Q: What is the target, and where does the binder sit?

A: It is an HPr domain-containing protein from Anaerostipes caccae. The site is a largely helical surface rich in phenylalanine and leucine, bordered by charged residues and a few strands.

Q: The target sequence is: MYLPPCFLLSLFADLYFIHFIRFLSIYSYEKFDFPLKKLYHDIASAKKKGVFDMKTYKILLDSIDKVKDFVNLINRFKSEIDLASGRYVVDAKSIMGIFSLELSKPLLLTVYGEDELEDIENALNPFILD

The starting design, an 81-residue minibinder, is: SNREELLEIYLRALEIQLAIVKDDVPNSPDARAAQAELLEAKRRVEEALKQPDNLPTRQEIAAIVLPAFQAFHKWAVKKQQ

Predicted starting complex, target first:
């Protein structure tokens, strides 16, 4: 069994979930009509809410002042946001968590959901690497 | 929250996968391995949902379900051949 790096776990779980849904569409599913109908309904509802949406950015937080500015900006948003460095993943809203990472190197930031995505992207612009 | 909704959707998927693999469990080591992983993932998701104010992170949710989803996929691929 292959386990991806920590920052890819959410992407791989989503990939295999999609494979399962495709399996259901090909496999004879008449035996499971009731639970499948509810599953499909809940998936459709969740997609409209952005439950499955995620977007990743590369950022640099290589000074204490950048970390403080970043945390203050990010904490204004309700969206779940992760920061990753190699195999370590922390809550982007936790200043203590951020300081546990290797800050001299680029970090991978993941935003979940679409509701605040444009506003978050604008706030992140000073930190984003090209 | 979106994490609670994701856990509920994943729980239902795990339950359906268990029901699908059950008939092949006596005949397939892959089905037995999938059943074991699915039961453990189901247990952990149910435990997480008991504390909706302290839900696991997206990465932790993925770590809980991914071994089960992968084991089911391994069985399912052979089933479609």

How do they meet?

A: Mainly through the binder's first and third helices, which lie across the target's Tyr16, Phe17, Phe20 and Phe23. Every structure and binding outcome here comes from prediction, with no measurement behind it.

Q: Each step alters the incumbent, the best binder so far. What does Y10F/F69N do?

A: It is predicted to destabilize the complex severely. Binder Tyr10 and Phe69, in helices 1 and 3, both rest on the target's Phe17, and Phe69 also covers Tyr16. Their replacements meet Phe12 instead, as the binder shifts and loses hydrogen bonds to target Ser10. Losing a ring from this aromatic cluster is a plausible cause, though neither swap is tested alone.

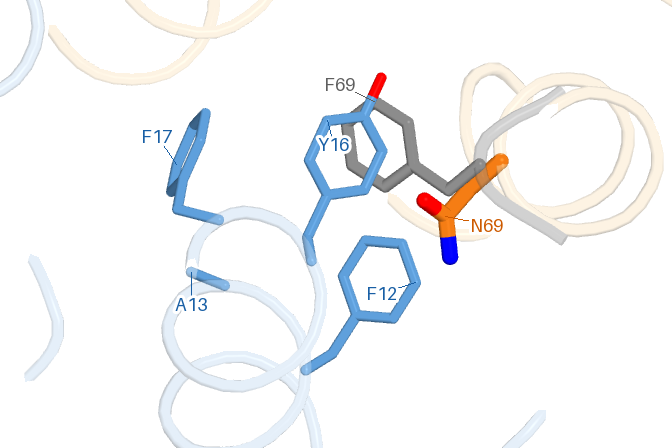
F69N is shown near Phe12, Tyr16 and Phe17, with the old side chain gray, the new one orange and target residues blue. In every panel, a dashed line is a polar contact in that particular model; only those that persist from model to model count as bonds in the text.

Q: What about N2K/Q80S, at the binder's two ends?

A: The pair is predicted to be harmless, without displacing the incumbent. Lys2 keeps asparagine's contact with target Val51, adding a hydrogen bond to the Lys49 backbone and a salt bridge to Asp115. Ser80 gives up glutamine's contact with target Phe23. These changes may cancel, or both may matter little.

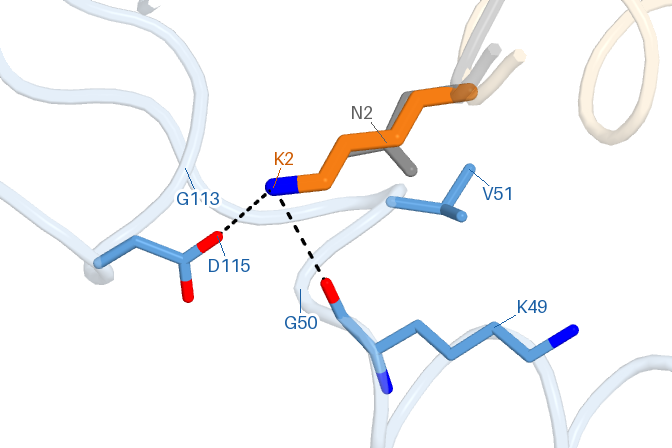
N2K is shown with the target's Lys49, Val51 and Asp115.

Q: And P67L, in helix 3?

A: Predicted binding is about the same, so proline stays. It only grazes the target's Met1, whereas leucine rests against Leu3. Extra contact with this end of the target seems to be worth little.

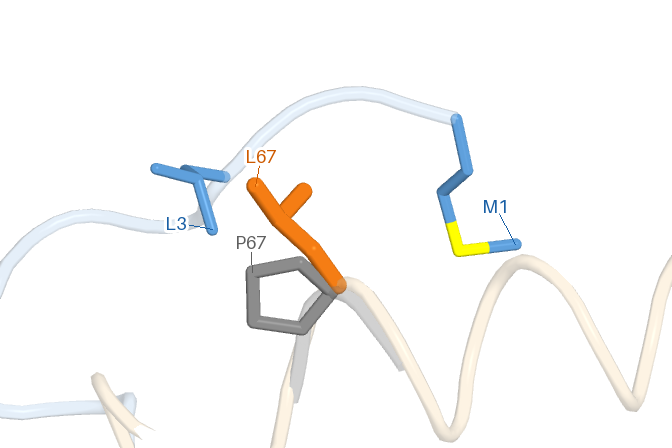
P67L appears beside target Met1 and Leu3.

Q: How does A13D/H73S fare?

A: The design is far less likely to bind, by the model, which cannot place it reliably. In the incumbent, Ala13 of helix 1 fits against target Phe17 and Phe20, and His73 of helix 3 against Tyr16 and His19. Burying a carboxylate among rings is usually costly, but shortening His73 could also contribute.

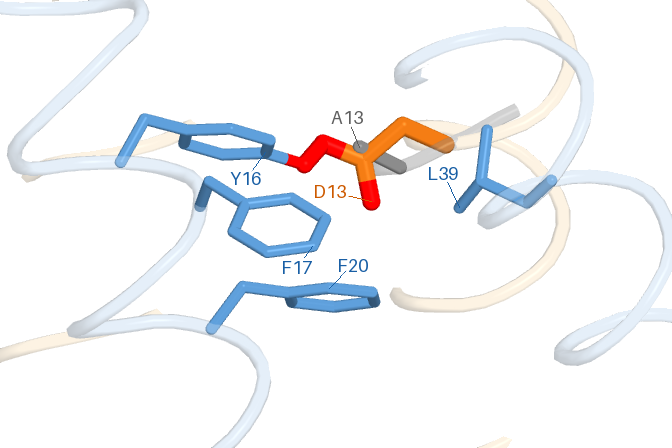
A13D is shown among target Tyr16, Phe17, Phe20 and Leu39.

Q: What happens with T57R/L66M?

A: Together they are predicted to strengthen binding, and this becomes the incumbent. Thr57, in the loop before helix 3, hardly reaches target Glu80. Arginine forms salt bridges with Asp82 and Asp91 and a hydrogen bond to the Ile81 backbone. In helix 3, Met66 keeps leucine's contacts with target Phe12 and Tyr16, trading Pro4 for Ala13. A long cation suits the acidic patch and flexible methionine suits the rings, but the credit cannot be divided.

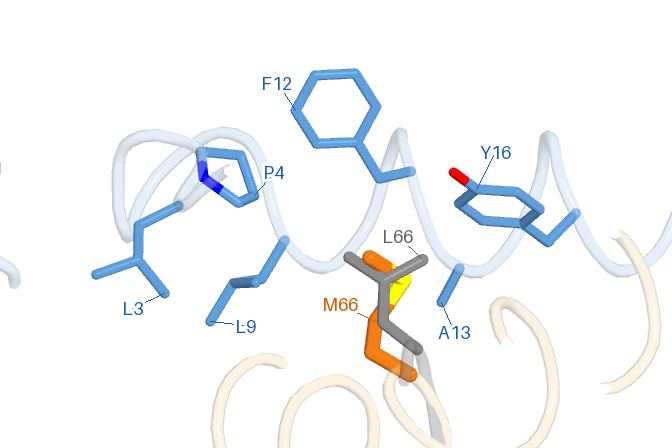
L66M is shown with target Pro4, Phe12, Ala13 and Tyr16.

Q: And R12Q, in helix 1?

A: This swap is predicted to stabilize the complex and is carried forward. Arginine holds a positive charge close to the target's Lys38. Glutamine still lies against Lys38 and Leu39, and hydrogen-bonds to Asp42 and the Leu39 backbone. The gain probably comes from easing repulsion while keeping a polar partner for Asp42.

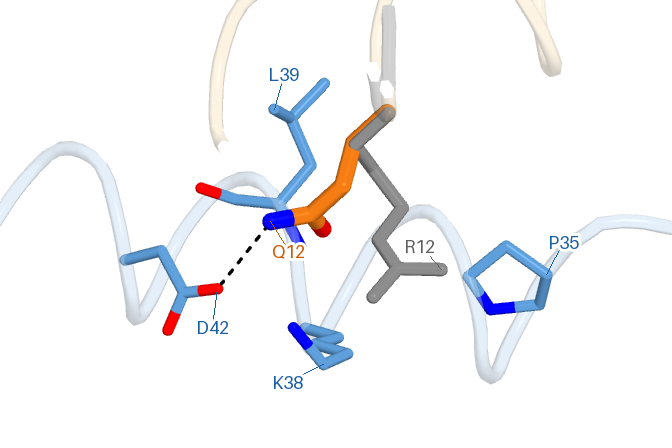
R12Q is drawn with target Lys38, Leu39 and Asp42.

Q: What does Q17K do in the same helix?

A: A large weakening of binding is predicted. Glutamine rests on target Phe20, while lysine meets Phe17 in a shifted pose. Binder Leu6 loses target Val51, and Ile9 loses Phe17 and Phe52. A charge in this aromatic patch appears to unseat the helix.

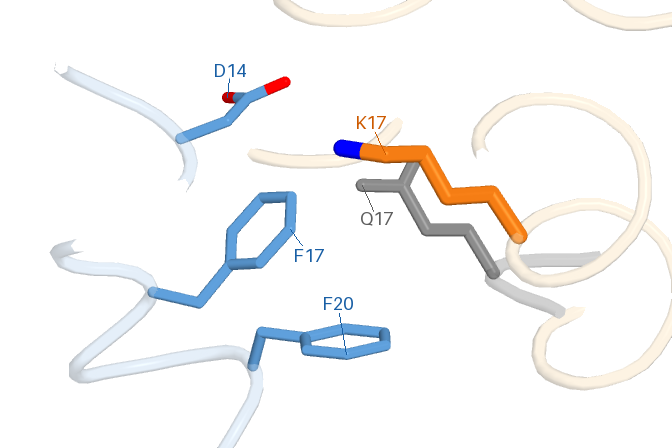
Q17K is shown near target Asp14, Phe17 and Phe20.

Q: What about R58I/A62S, in helix 3?

A: The pair is predicted to be harmful. Ile58 keeps arginine's contacts with target Glu80 and Tyr112, but the hydrogen bonds to Ser10 and the Val51 backbone go. Ser62 loses alanine's contact with target Leu9. Isoleucine has no side-chain donor and serine is less suited to a greasy neighbor, so either could be responsible.

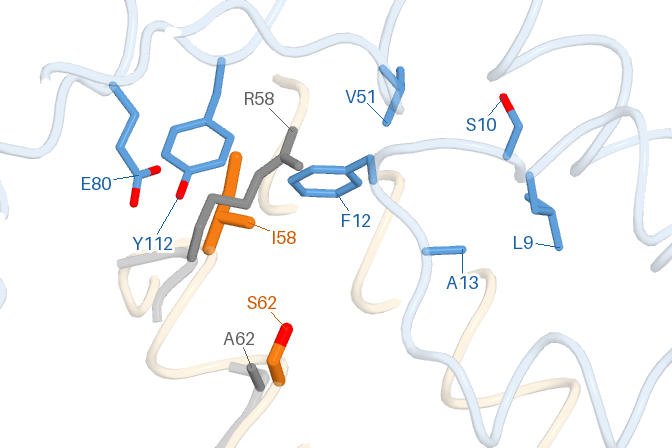
R58I/A62S is shown with target Leu9, Ser10, Val51, Glu80 and Tyr112.

Q: And R3Y, early in helix 1?

A: It makes the design less likely to bind, by the model. Arginine's salt bridge with target Glu80 gives way to a hydrogen bond and packing from tyrosine. Binder Arg58 also loses target Val51, though it gains a salt bridge to Asp14. Glu80 seems to prefer a charged partner.

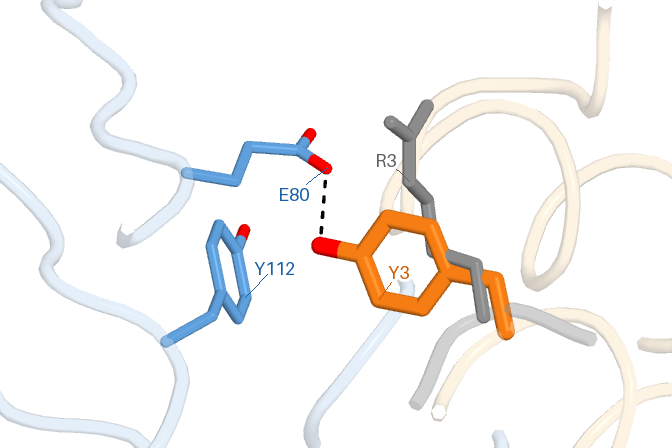
R3Y appears beside target Glu80 and Tyr112.

Q: How does L6V/I20K turn out?

A: These helix 1 swaps are predicted to destabilize the complex. Leu6 nestles against target Val51 and Phe52, which the shorter valine scarcely reaches. Ile20 sits among target Phe23, Tyr29 and Phe32, whereas lysine only brushes Leu24 and Ser28. Both give up hydrophobic packing, which probably explains their joint cost.

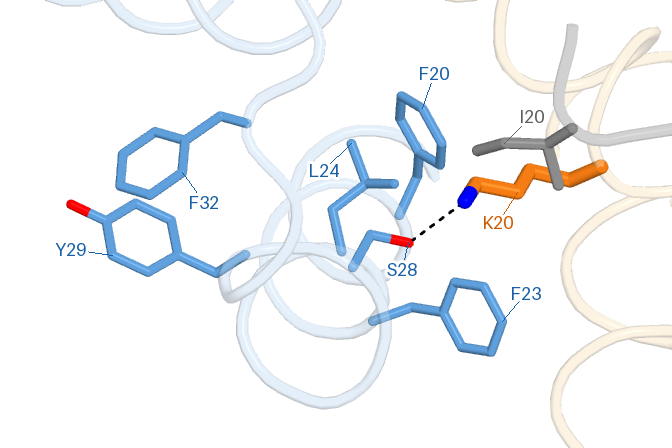
I20K is shown with target Phe23, Leu24, Ser28, Tyr29 and Phe32.

Q: What about E5T, also in helix 1?

A: It is predicted to be harmless, and the incumbent stands. Glutamate touches target Ala46 and Val51 and forms a salt bridge with Lys49; threonine keeps only Val51. That bridge seems dispensable, perhaps because water competes for it.

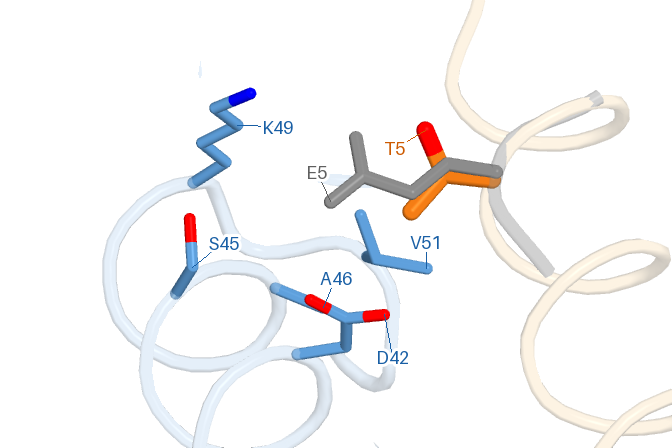
E5T is drawn with target Ala46, Lys49 and Val51.

Q: And R58E/F72N?

A: Binding is predicted to weaken greatly, and no dependable pose emerges. Both positions are in helix 3. One swap reverses a charge beside target Glu80, where arginine also bonds to the Val51 backbone. The other replaces a ring lying on target Phe20 and Phe23 with a small amide. Repulsion and lost packing are both plausible causes.

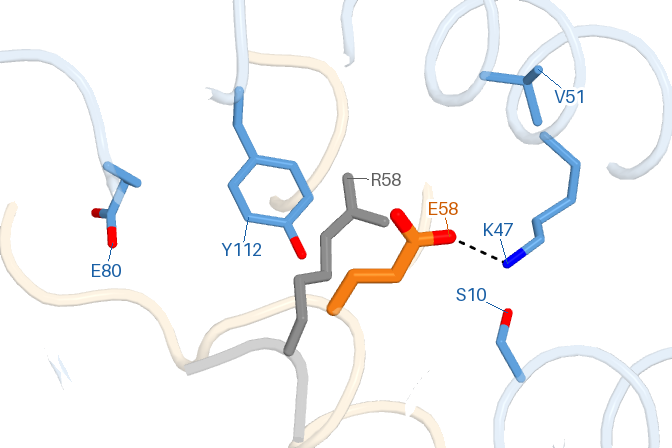
R58E is shown near target Ser10, Val51, Glu80 and Tyr112.

Q: What does Q70I do?

A: Predicted stability hardly moves, so glutamine remains at this helix 3 position. Isoleucine loses its hydrogen bond to the target's Tyr2 backbone, keeps Tyr16 and adds Met1. Polar and nonpolar contacts seem to serve about equally here.

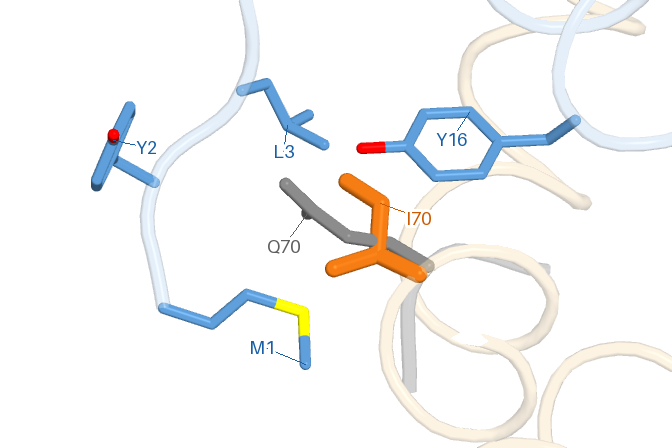
Q70I appears with target Met1, Tyr2 and Tyr16.

Q: And E5V?

A: The model finds it about as likely to bind as the incumbent, which is retained. Like threonine, valine touches target Val51 and gives up Ala46 and the Lys49 salt bridge. This supports the idea that binder position 5 needs no charge.

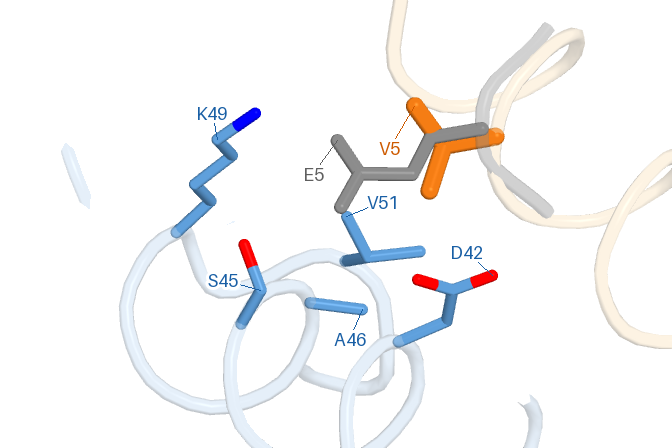
E5V is shown beside target Ala46, Lys49 and Val51.

Q: What happens with E37A/A63N?

A: The combination is predicted to be harmful. In helix 2, alanine loses glutamate's contact with target Met1. In helix 3, Asn63 only skims target Leu9, as alanine does. Binder Ile9 also loses target Phe52, but these contacts offer no clear explanation.

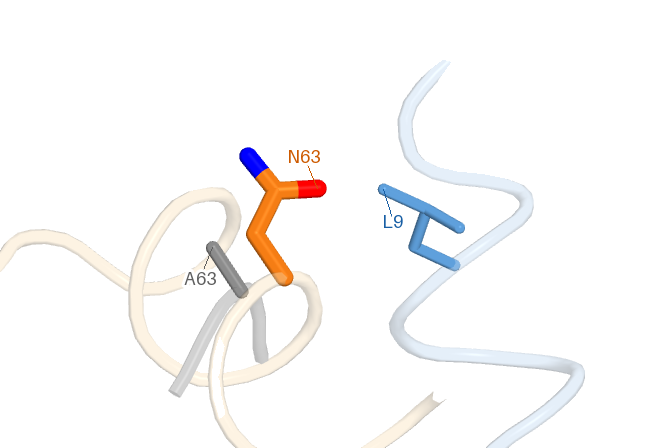
A63N is drawn next to target Leu9.

Q: How about Q12W/A62V?

A: The complex is predicted to be strongly destabilized. Trp12 lies on target Pro35, Lys38 and Leu39 and bonds to the Pro35 backbone, but forfeits glutamine's hydrogen bonds to Asp42 and Leu39. Val62 keeps alanine's contact with target Leu9 and adds Ser10. Meanwhile, binder Ile9 loses target Phe17 and Phe52. Extra bulk at either position may lift helix 1 away.

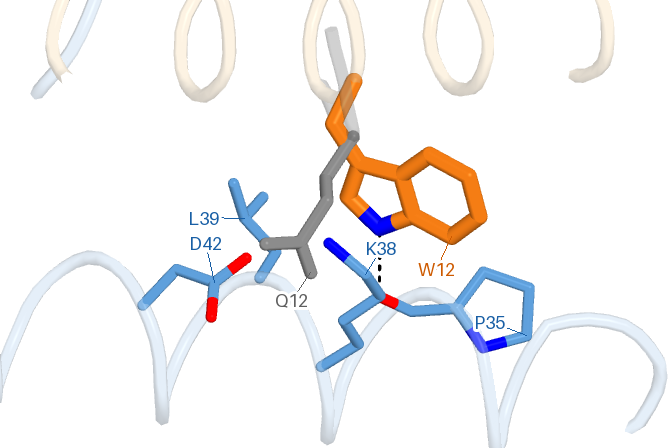
Q12W is shown with target Pro35, Lys38, Leu39 and Asp42.

Q: And N2L/Q17A, in helix 1?

A: The pair is predicted to be helpful and becomes the incumbent. Leu2 keeps asparagine's contact with target Val51 and adds Gly50. Ala17 still touches target Phe20, while binder Ile16 and Ile20 gain Leu24, although Gln12 loses its hydrogen bond to target Leu39. A small nonpolar residue may let the helix settle where lysine disturbs it, but Leu2 could equally supply the gain.

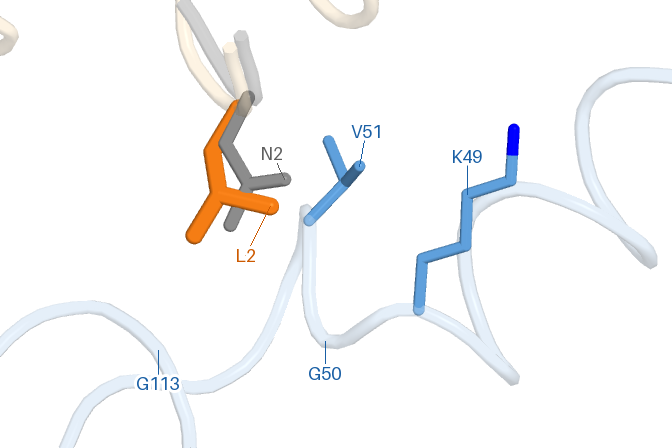
N2L appears with target Lys49, Gly50 and Val51.

Q: Which design is best overall?

A: That one, carrying N2L/R12Q/Q17A/T57R/L66M. By the model, it is far more likely to bind than the start, and its interface is confidently predicted. Its sequence is: SLREELLEIYLQALEIALAIVKDDVPNSPDARAAQAELLEAKRRVEEALKQPDNLPRRQEIAAIVMPAFQAFHKWAVKKQQ

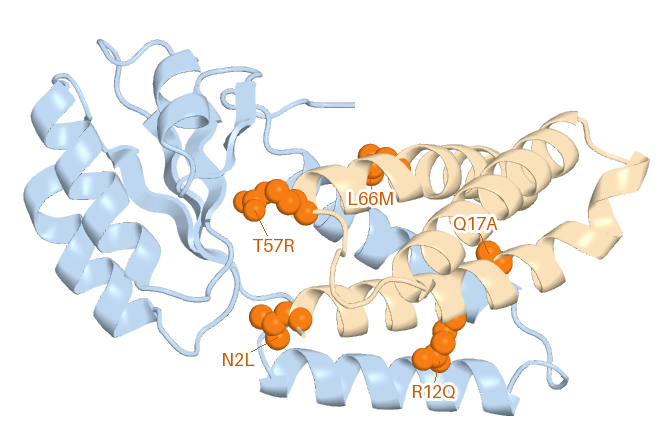
The whole final complex is shown with the target pale blue, the binder pale orange and the side chains that differ from the start as orange spheres.

Q: So what does this target want from a binder?

A: The predictions favor a hydrophobic center with matched polar edges, though much of the evidence comes from paired swaps. Over the target's aromatic helix, they favor small binder residues at 13 and 17, rings at 10, 69 and 72, and methionine at 66. Leu2, Leu6 and Ile9 cover the target's Val51 and Phe52 region, Ile20 meets Phe32, and Ala62 fits against Leu9.

At the edges, they favor arginines at binder positions 3, 57 and 58, by the target's Glu80, Asp82 and Asp91, and neutral glutamine at 12, by Lys38 and Asp42. Binder positions 5, 67 and 70 tolerate the changes tried. The predictions argue against charges at 13, 17 or 20, an acid at 58, added bulk at 12 or 62, and trading the central rings for small polar side chains.